Substitutions in an antibody Fv against a Xanthomonadaceae DUF3247 protein

The surface this Fv covered in the models was mostly beta strand, with some adjoining loops, on a DUF3247 family protein from Xanthomonadaceae (the sequence may be just one domain). All structures and binding outcomes here were computed, and none was measured.

Target: MSKYADAVHTDPETIAALQAWLPHLPEQAQVLVLLDDGTQVSGTVSVRPTLQTFRDHHEHEGINGVLRLDDLLDPAQQHYIWLDRIREVQPLAPAS

Starting Fv: VH: EVQLQESGPSLVKPSQTLSLTCSVTGVSGVSPIVNWIRKFPGNKFEYMGYITFSGYPAYNPSLKSRISFTRDTSKNQFYLKLNSVTTEDTATYYCAIIIKGIWGAGTTVTVSS VL: DVVMTQSPVSLPVSLGDQASISCRSSQSIVNSYGETDLHWFLQKPGQSPKLLIYKISFLASGVPDRFSGSGSGTDFTFKISRVEAEDLGVYFCFQQFKNSGTFGGGTKLEIK

Predicted complex (target, then binder):
């Protein structure tokens, strides 16, 4: 079942860039995620994201993915980030 | 452990380009966001911008026309170039991974004829 | 352009006193995820800045719990519950919002 996204991608170069984030986002990693507008979001990766097929609001099909981060202060609070918005992933110190 | 060290000339003449290198060691499995910061005489800091490990730079708007950041991931080195320097660019220059609290020792650059 | 106004410029204390330092931003620096990248550093003469508090209230690794940070929106406070001699130096707040960053003017913590 397809879900909707604000943006979807079909070009191989963009899809490869999305794929390249996945090894940096293993489950339970604490990360700082830098977004394309310079916003920084910190959290714990709840589950490793996957690339999936979505439709945009014009019914075009393409690839994107969703990263879920549990908030560092309140682990019950979660943040959802589209993979195509990611500019960089910087690991934080592991929770020891 | 991650360590940063700045290197480059201590003296640059006005109108020349200042070139600095930030060498990063201990980065196994780390994708640093490298920030450039300078401290002027009189103890005022200025944030100059950052470059990501993937190579995306962002610049302080006041410097955007004169500054560029690049990097060489095979050497774990990050570079700053500042064009058309004046005496007002005299400062101690730092590279830093701010959120981890990791700063280089700083390198002092004097712009003088 | 976000302006950070830090006060006081100089803070004379006796050892064991509580110290409090204020930073105010010219506009909200809370991002769309509810996070605020407001950090506090200490710089001693001849040394690089040392991170004490990040993201308003998180204590950096190895920093004693007598240091704390609080605030929201535009008003931020850094506190030392009991000043020790090793705490003397110049304190700076620093904010990042989107691709911009600004330091406060500094507060010199010194003995009366």
């Amino acid at each position: 079942m397809s879900k909707y996204a604000d943006a979807v991608h079909t070009d191989p170069e963009t899809i490869a860039a999305l794929q390249a984030w996945l090894p940096h986002l293993p489950e339970q990693a604490q990360v700082l995620v830098l977004l394309d507008d310079g916003t920084q979001v910190s959290g714990t990766v709840s589950v490793r994201p996957t690339l999936q097929t979505f439709r945009d609001h014009h019914e075009h099909e393409g690839i994107n993915g969703v990263l879920r981060l549990d908030d560092l202060l309140d682990p019950a609070q979660q943040h959802y980030i589209w993979l195509d918005r990611i500019r960089e992933v910087q690991p934080l110190a592991p929770a020891s | 452990e991650v360590q940063l060290q700045e290197s480059g000339p201590s003296l640059v003449k006005p109108s020349q380009t200042l070139s600095l290198t930030c060498s990063v060691t201990g980065v196994s499995g780390v994708s640093p966001i490298v920030n450039w910061i300078r401290k002027f005489p009189g103890n005022k800091f200025e944030y100059m911008g950052y470059i990501t490990f993937s190579g995306y730079p962002a610049y302080n708007p006041s410097l955007k026309s004169r500054i560029s950041f690049t990097r060489d991931t095979s050497k774990n080195q990050f570079y700053l170039k500042l064009n058309s320097v004046t005496t007002e660019d005299t400062a101690t220059y730092y590279c830093a991974i701010i959120i981890k609290g990791i700063w280089g020792a700083g390198t002092t650059v004097t712009v003088s004829s | 352009d976000v302006v950070m106004t830090q006060s006081p410029v100089s803070l004379p204390v006796s050892l064991g006193d509580q110290a409090s330092i204020s930073c105010r931003s010219s506009q909200s620096i809370v991002n769309s995820y509810g996070e605020t990248d407001l950090h506090w550093f200490l710089q001693k003469p001849g040394q690089s800045p040392k991170l004490l508090i990040y993201k308003i209230s998180f204590l950096a690794s190895g920093v004693p719990d007598r240091f704390s940070g609080s605030g929201s929106g535009t008003d931020f406070t850094f506190k030392i519950s009991r000043v020790e001699a090793e705490d003397l130096g110049v304190y700076f707040c620093f904010q990042q919002f989107k691709n911009s960053g600004t330091f406060g003017g500094g507060t010199k913590l010194e003995i009366k």

Numbering is sequential along each chain. Binder residues are marked VH or VL, and all others are the target's. Each mutant was built on, and compared with, the baseline, meaning the best design up to that point.

The first mutant combined VH S54Y and VL Y33N. VH Ser54 had hydrogen-bonded to Arg87 and Glu88, while VL Tyr33 lay against Leu35, Thr39, Val41, His79 and Ile81. Predicted binding was greatly reduced, and no reliable complex emerged. Asparagine probably could not cover that largely hydrophobic patch, though the added VH tyrosine may also have crowded the interface.

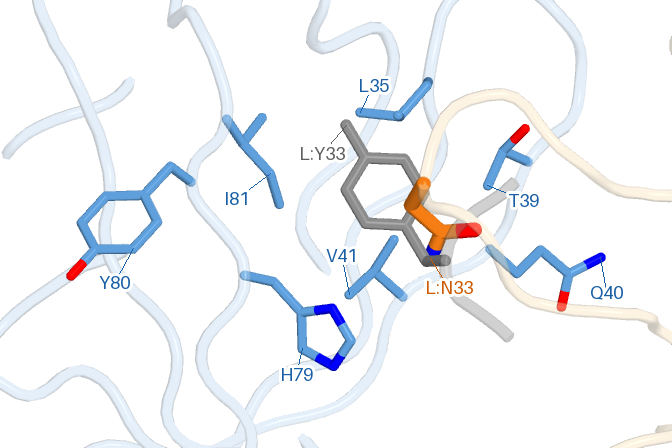
VL Y33N beside Leu35, Val41, His79 and Ile81, with the old side chain gray, the new one orange and target residues blue. Each close-up shows one of several predicted models, with close polar atoms joined by dashes; the description keeps to bonds found in a majority of the models.

VL N31H, D37T and F58W came next. VL Asn31 had touched Thr39 and bonded to the Gln40 backbone, VL Asp37 rested on Gln40, and VL Phe58 on Leu72 and Leu73. The result was reduced predicted binding. The tryptophan kept both leucines and the histidine bonded to Thr39, but the backbone bond disappeared and the threonine hardly reached Gln40. A looser hold on Gln40 may explain it.

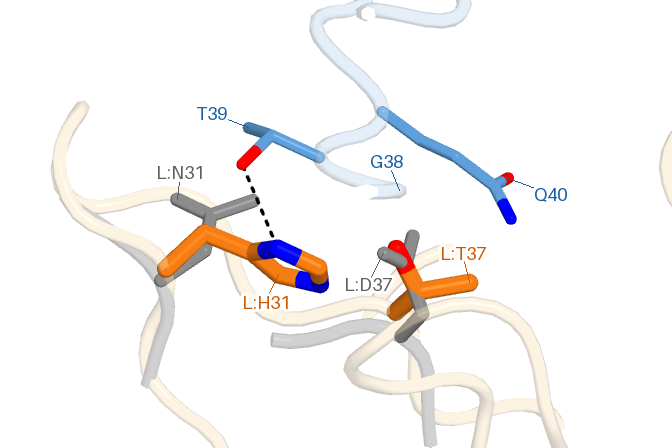
VL N31H and D37T near Gly38, Thr39 and Gln40.

VH I33E was paired with VL F58K. VH Ile33 had packed against Leu34, Glu88 and Gln90, with a backbone bond to Gln90, and VL Phe58 covered Leu72 and Leu73. Predicted binding fell sharply, leaving no trustworthy pose. Both substitutions put charge where leucines had been covered, and the glutamate may also have repelled Glu88.

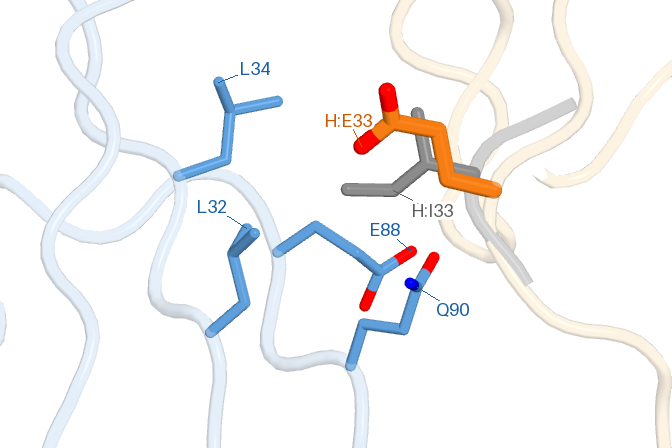
VH I33E, overlaid on the earlier pose, with Leu32, Leu34, Glu88 and Gln90.

Another mutant carried VH Y50D and VL E35F. VH Tyr50 had sat on Leu34. VL Glu35 had touched Val41 and Ser42 and bonded to the Ser42 backbone, close to the like-charged Asp71. Predicted binding was much reduced, with no dependable model of the complex. Any relief of that repulsion was presumably outweighed by uncovering Leu34, losing the bond or adding bulk.

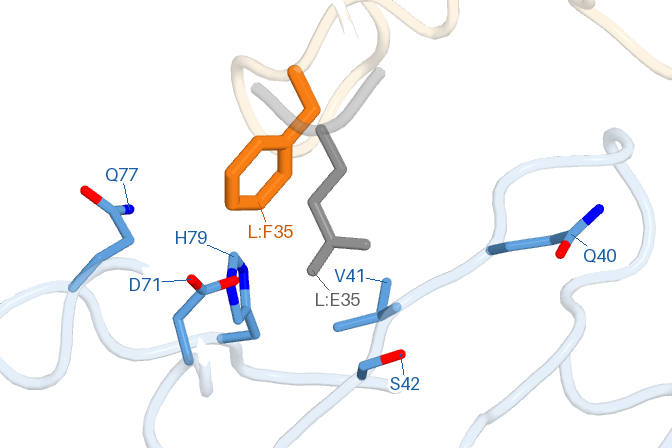
VL E35F near Val41, Ser42, Asp71 and His79.

VH P32Q and Y56E replaced a proline that grazed Gln90 and a tyrosine lying on Arg87. This brought a large reduction in predicted binding and no settled pose. Glutamate might seem a natural partner for arginine, but the flat ring may have mattered more, or the proline may have shaped CDR-H1.

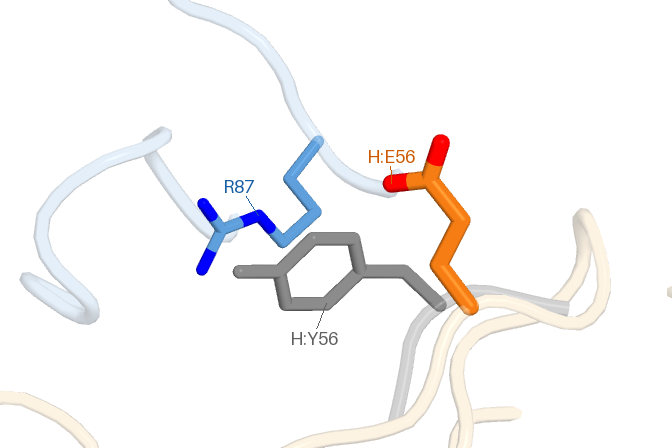
VH Y56E, overlaid on the earlier pose, beside Arg87.

VH Y50W and T52N changed residues resting on Leu34 and Glu88, respectively. Predicted binding dropped steeply, and the Fv could not be placed with confidence. Tryptophan preserves aromatic character, so the trouble may have been shape, or the loss of the threonine's packing.

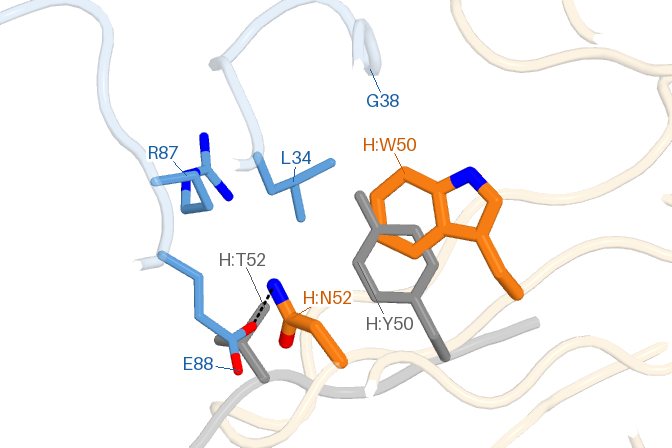
VH Y50W and T52N near Leu34, Arg87 and Glu88.

VL N31D and N99A altered the asparagine bonded to the Gln40 backbone and another that brushed Asp37 and Gly38. Predicted binding was heavily reduced, without a credible pose. Aspartate lacks asparagine's donor group, but losing that alone need not be so costly, and the cause remained unclear.

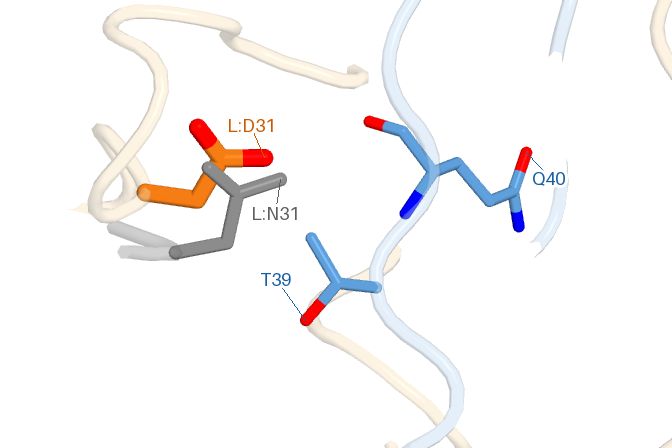
VL N31D beside Thr39 and Gln40.

VH S31Y, F53L and Y56L went in together. VH Ser31 had lightly touched His24 and the stretch from Glu88 to Pro91, VH Phe53 bonded to Glu88 through its backbone, and VH Tyr56 covered Arg87. Again predicted binding was far lower and the pose uncertain. Removing the ring from Arg87 was a plausible cause, though not a separable one.

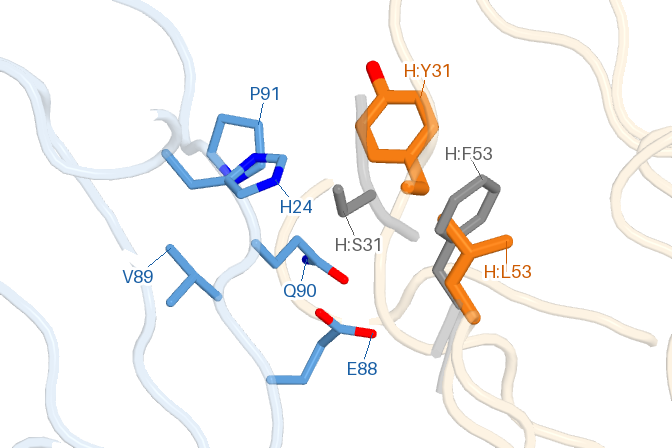
VH S31Y and F53L, overlaid on the earlier pose, near His24, Glu88 and Gln90.

VH K100S was combined with VL D37N and F58I. The lysine had bonded to the Pro91 backbone, the aspartate lay on Gln40, and the phenylalanine on Leu72 and Leu73. Predicted binding improved, and this became the baseline. The serine only skimmed Gln90 and Pro91, but the isoleucine kept both leucines, VL Asn37 bonded to the Gln40 backbone, and VL Glu35 gained a bond to His79. The new amide, which can donate a hydrogen bond, may have suited that exposed strand better than an acid.

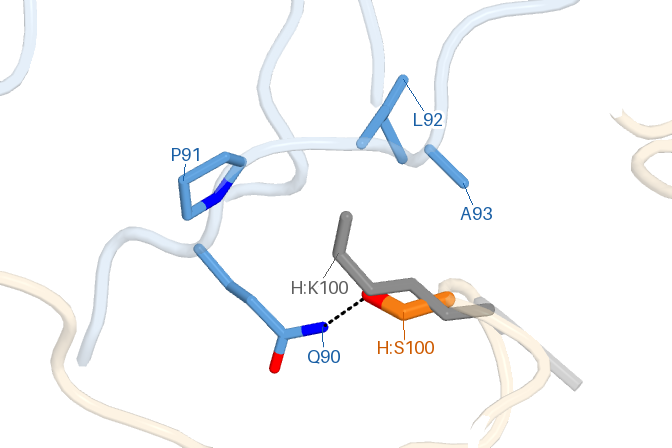
VH K100S near Gln90, Pro91 and Leu92.

VL N31H returned alongside VL N99Y, replacing the asparagines that bonded to Gln40 and brushed Asp37 and Gly38. Predicted binding was strongly reduced. The histidine again bonded to Thr39 instead, and the tyrosine packed on Asp37 and Gly38 and bonded to the Asp36 backbone. However, VL Tyr33 lost Thr39 and His79, and VH Thr52 lost a contact with Arg87, so the added bulk may have shifted the Fv.

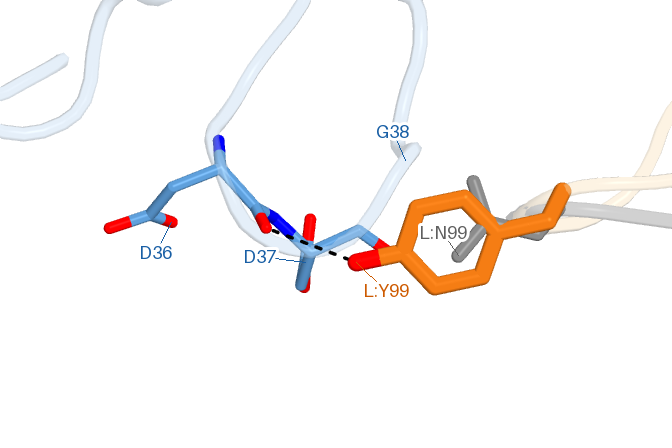
VL N99Y beside Asp36, Asp37 and Gly38.

VH I33L came with VL Q96L and K98G. VH Ile33 had contacted Leu34, Glu88 and Gln90, VL Gln96 packed on Gln40, and VL Lys98 grazed Asp37 through Thr39. A large loss of predicted binding followed. VH Leu33 retained only Leu34, losing the backbone bond to Gln90, and VL Leu96 scarcely met Gln40. Isoleucine's branching may have mattered, although the glycine could also have loosened CDR-L3.

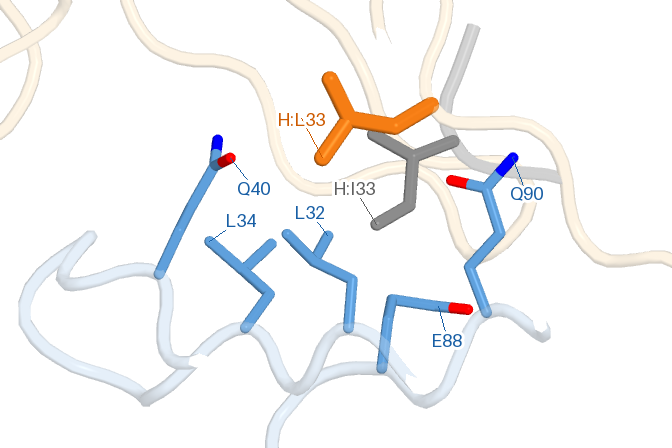
VH I33L among Leu32, Leu34, Glu88 and Gln90.

VH V30F and VL G34N changed a valine resting on Pro91 and a glycine with no steady contact. The pair improved predicted binding and was carried forward. The phenylalanine spread over Gln90, Pro91 and Pro94, VH Val2 also reached Pro94, and the asparagine just grazed Gln77. Aromatic rings pack well on proline, making the VH substitution the likelier contributor.

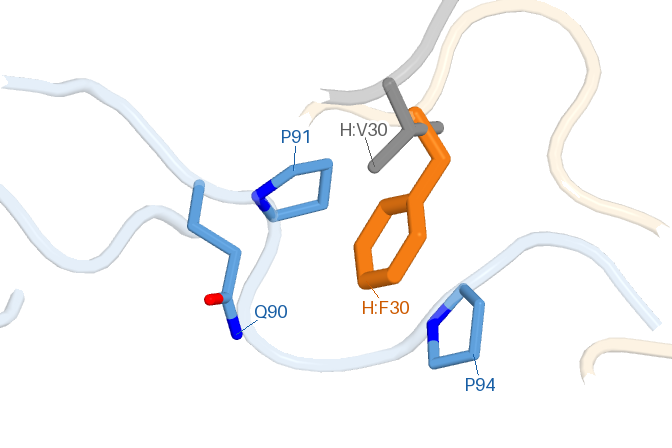
VH V30F with Gln90, Pro91 and Pro94.

VH Y50V and VL Y33R replaced one tyrosine that covered Leu34 and now bonded to Arg87, and another on the patch around Leu35, Val41 and Ile81. Predicted binding was drastically reduced, and no convincing complex formed. Valine was probably too short, or arginine too polar, for these surfaces.

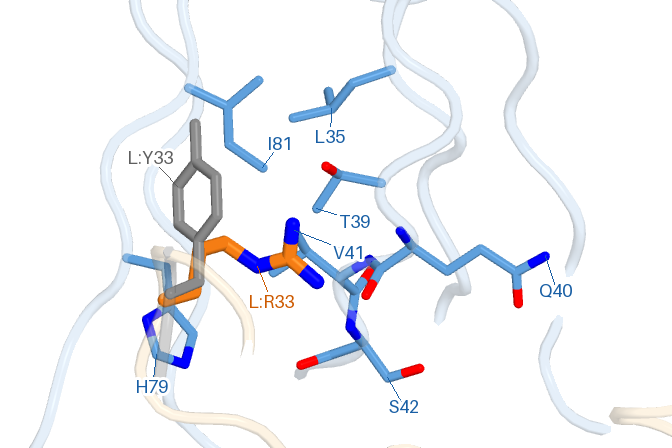
VL Y33R, overlaid on the earlier pose, near Leu35, Val41, His79 and Ile81.

In the mutant with VH S31R and VL N31E, the outgoing serine had barely reached His24 and Glu88 through Gln90, while the asparagine touched Thr39 and bonded to Gln40. Predicted binding was improved, giving a new baseline. The arginine packed on His24 and formed a salt bridge with Glu88, which also gained a bond from VH Ser54. The glutamate kept only Thr39, and VL Glu35 lost its Ser42 bond, but VL Ser32 picked up Asp37 and Thr39. The charge pairing probably helped, and the VL Asn31 bond appeared dispensable here.

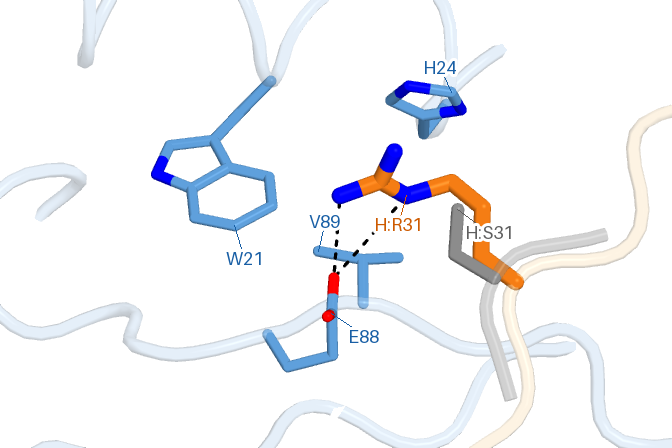
VH S31R near Trp21, His24 and Glu88.

VH I97V joined VL Y33F and I58V. VH Ile97 had grazed Gln90, VL Tyr33 occupied its patch and bonded to the Tyr80 backbone, and VL Ile58 covered Leu72 and Leu73. Predicted binding was essentially unchanged, so the baseline stayed. VH Val97 still grazed Gln90, VL Val58 kept only Leu73, and the phenylalanine filled the same patch, suggesting that the ring mattered more than the hydroxyl.

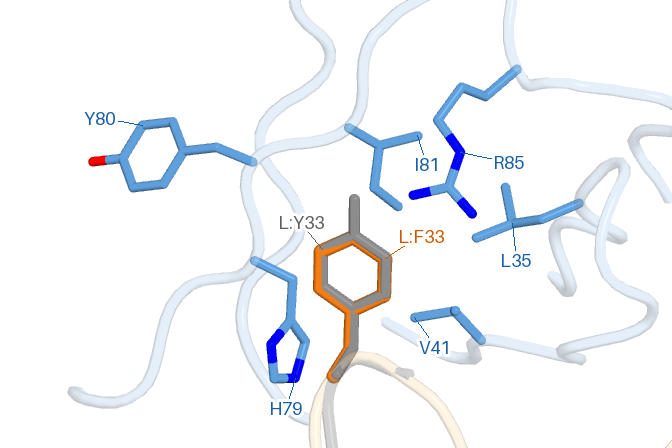
VL Y33F among Leu35, Val41, His79, Tyr80 and Ile81.

VH F30V and R31S, both reversions, were tried with VH F53Y. VH Phe30 had covered Gln90, Pro91 and Pro94, VH Arg31 engaged His24 and Glu88, and VH Phe53 made its backbone bond to Glu88. This reduced predicted binding. The tyrosine kept that bond, but the valine reached only Pro91 and the salt bridge vanished, supporting a role for one or both of the replaced CDR-H1 residues.

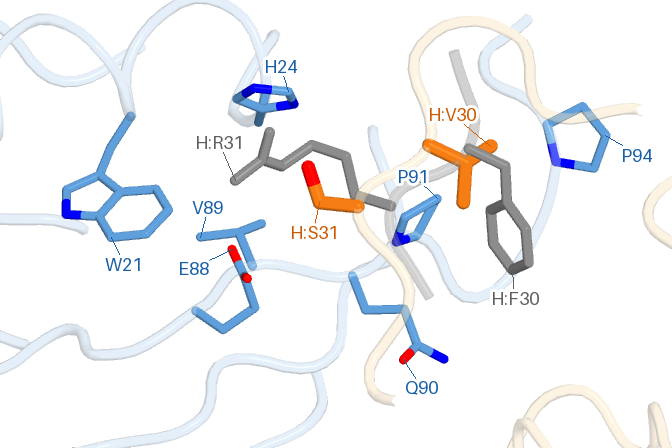
VH F30V and R31S near His24, Glu88, Pro91 and Pro94.

The best design carried VH V30F, S31R and K100S with VL N31E, G34N, D37N and F58I. Its predicted binding was greatly improved over the start, and its interface was modelled with confidence.

Final Fv: VH: EVQLQESGPSLVKPSQTLSLTCSVTGVSGFRPIVNWIRKFPGNKFEYMGYITFSGYPAYNPSLKSRISFTRDTSKNQFYLKLNSVTTEDTATYYCAIIISGIWGAGTTVTVSS VL: DVVMTQSPVSLPVSLGDQASISCRSSQSIVESYNETNLHWFLQKPGQSPKLLIYKISILASGVPDRFSGSGSGTDFTFKISRVEAEDLGVYFCFQQFKNSGTFGGGTKLEIK

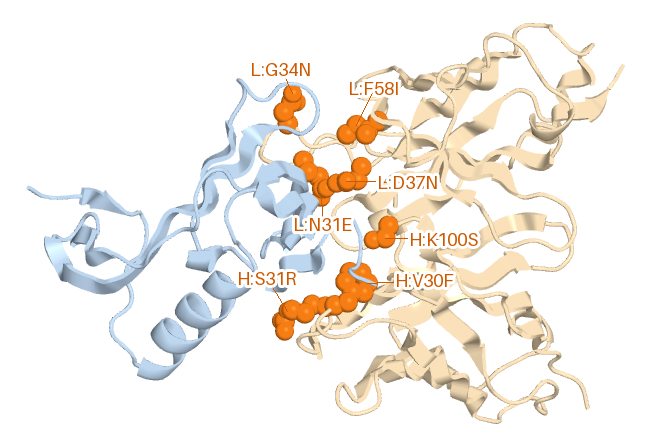
The final complex, with the target pale blue, the binder pale orange and side chains differing from the start as orange spheres.

Substitutions always came in groups, so individual roles are inferred. The predictions favor an aromatic ring at VL 33 on Leu35, Val41, His79 and Ile81, another at VH 30 on Pro91 and Pro94, and arginine at VH 31 against Glu88. They also favor keeping VH Ile33 and Tyr50 on Leu34 and VH Tyr56 on Arg87, with an amide at VL 37 for the Gln40 backbone and a modest hydrophobic side chain at VL 58 for Leu72 and Leu73. They argue against charged or small polar residues on those hydrophobic patches, and against extra bulk at VH 54 or VL 99.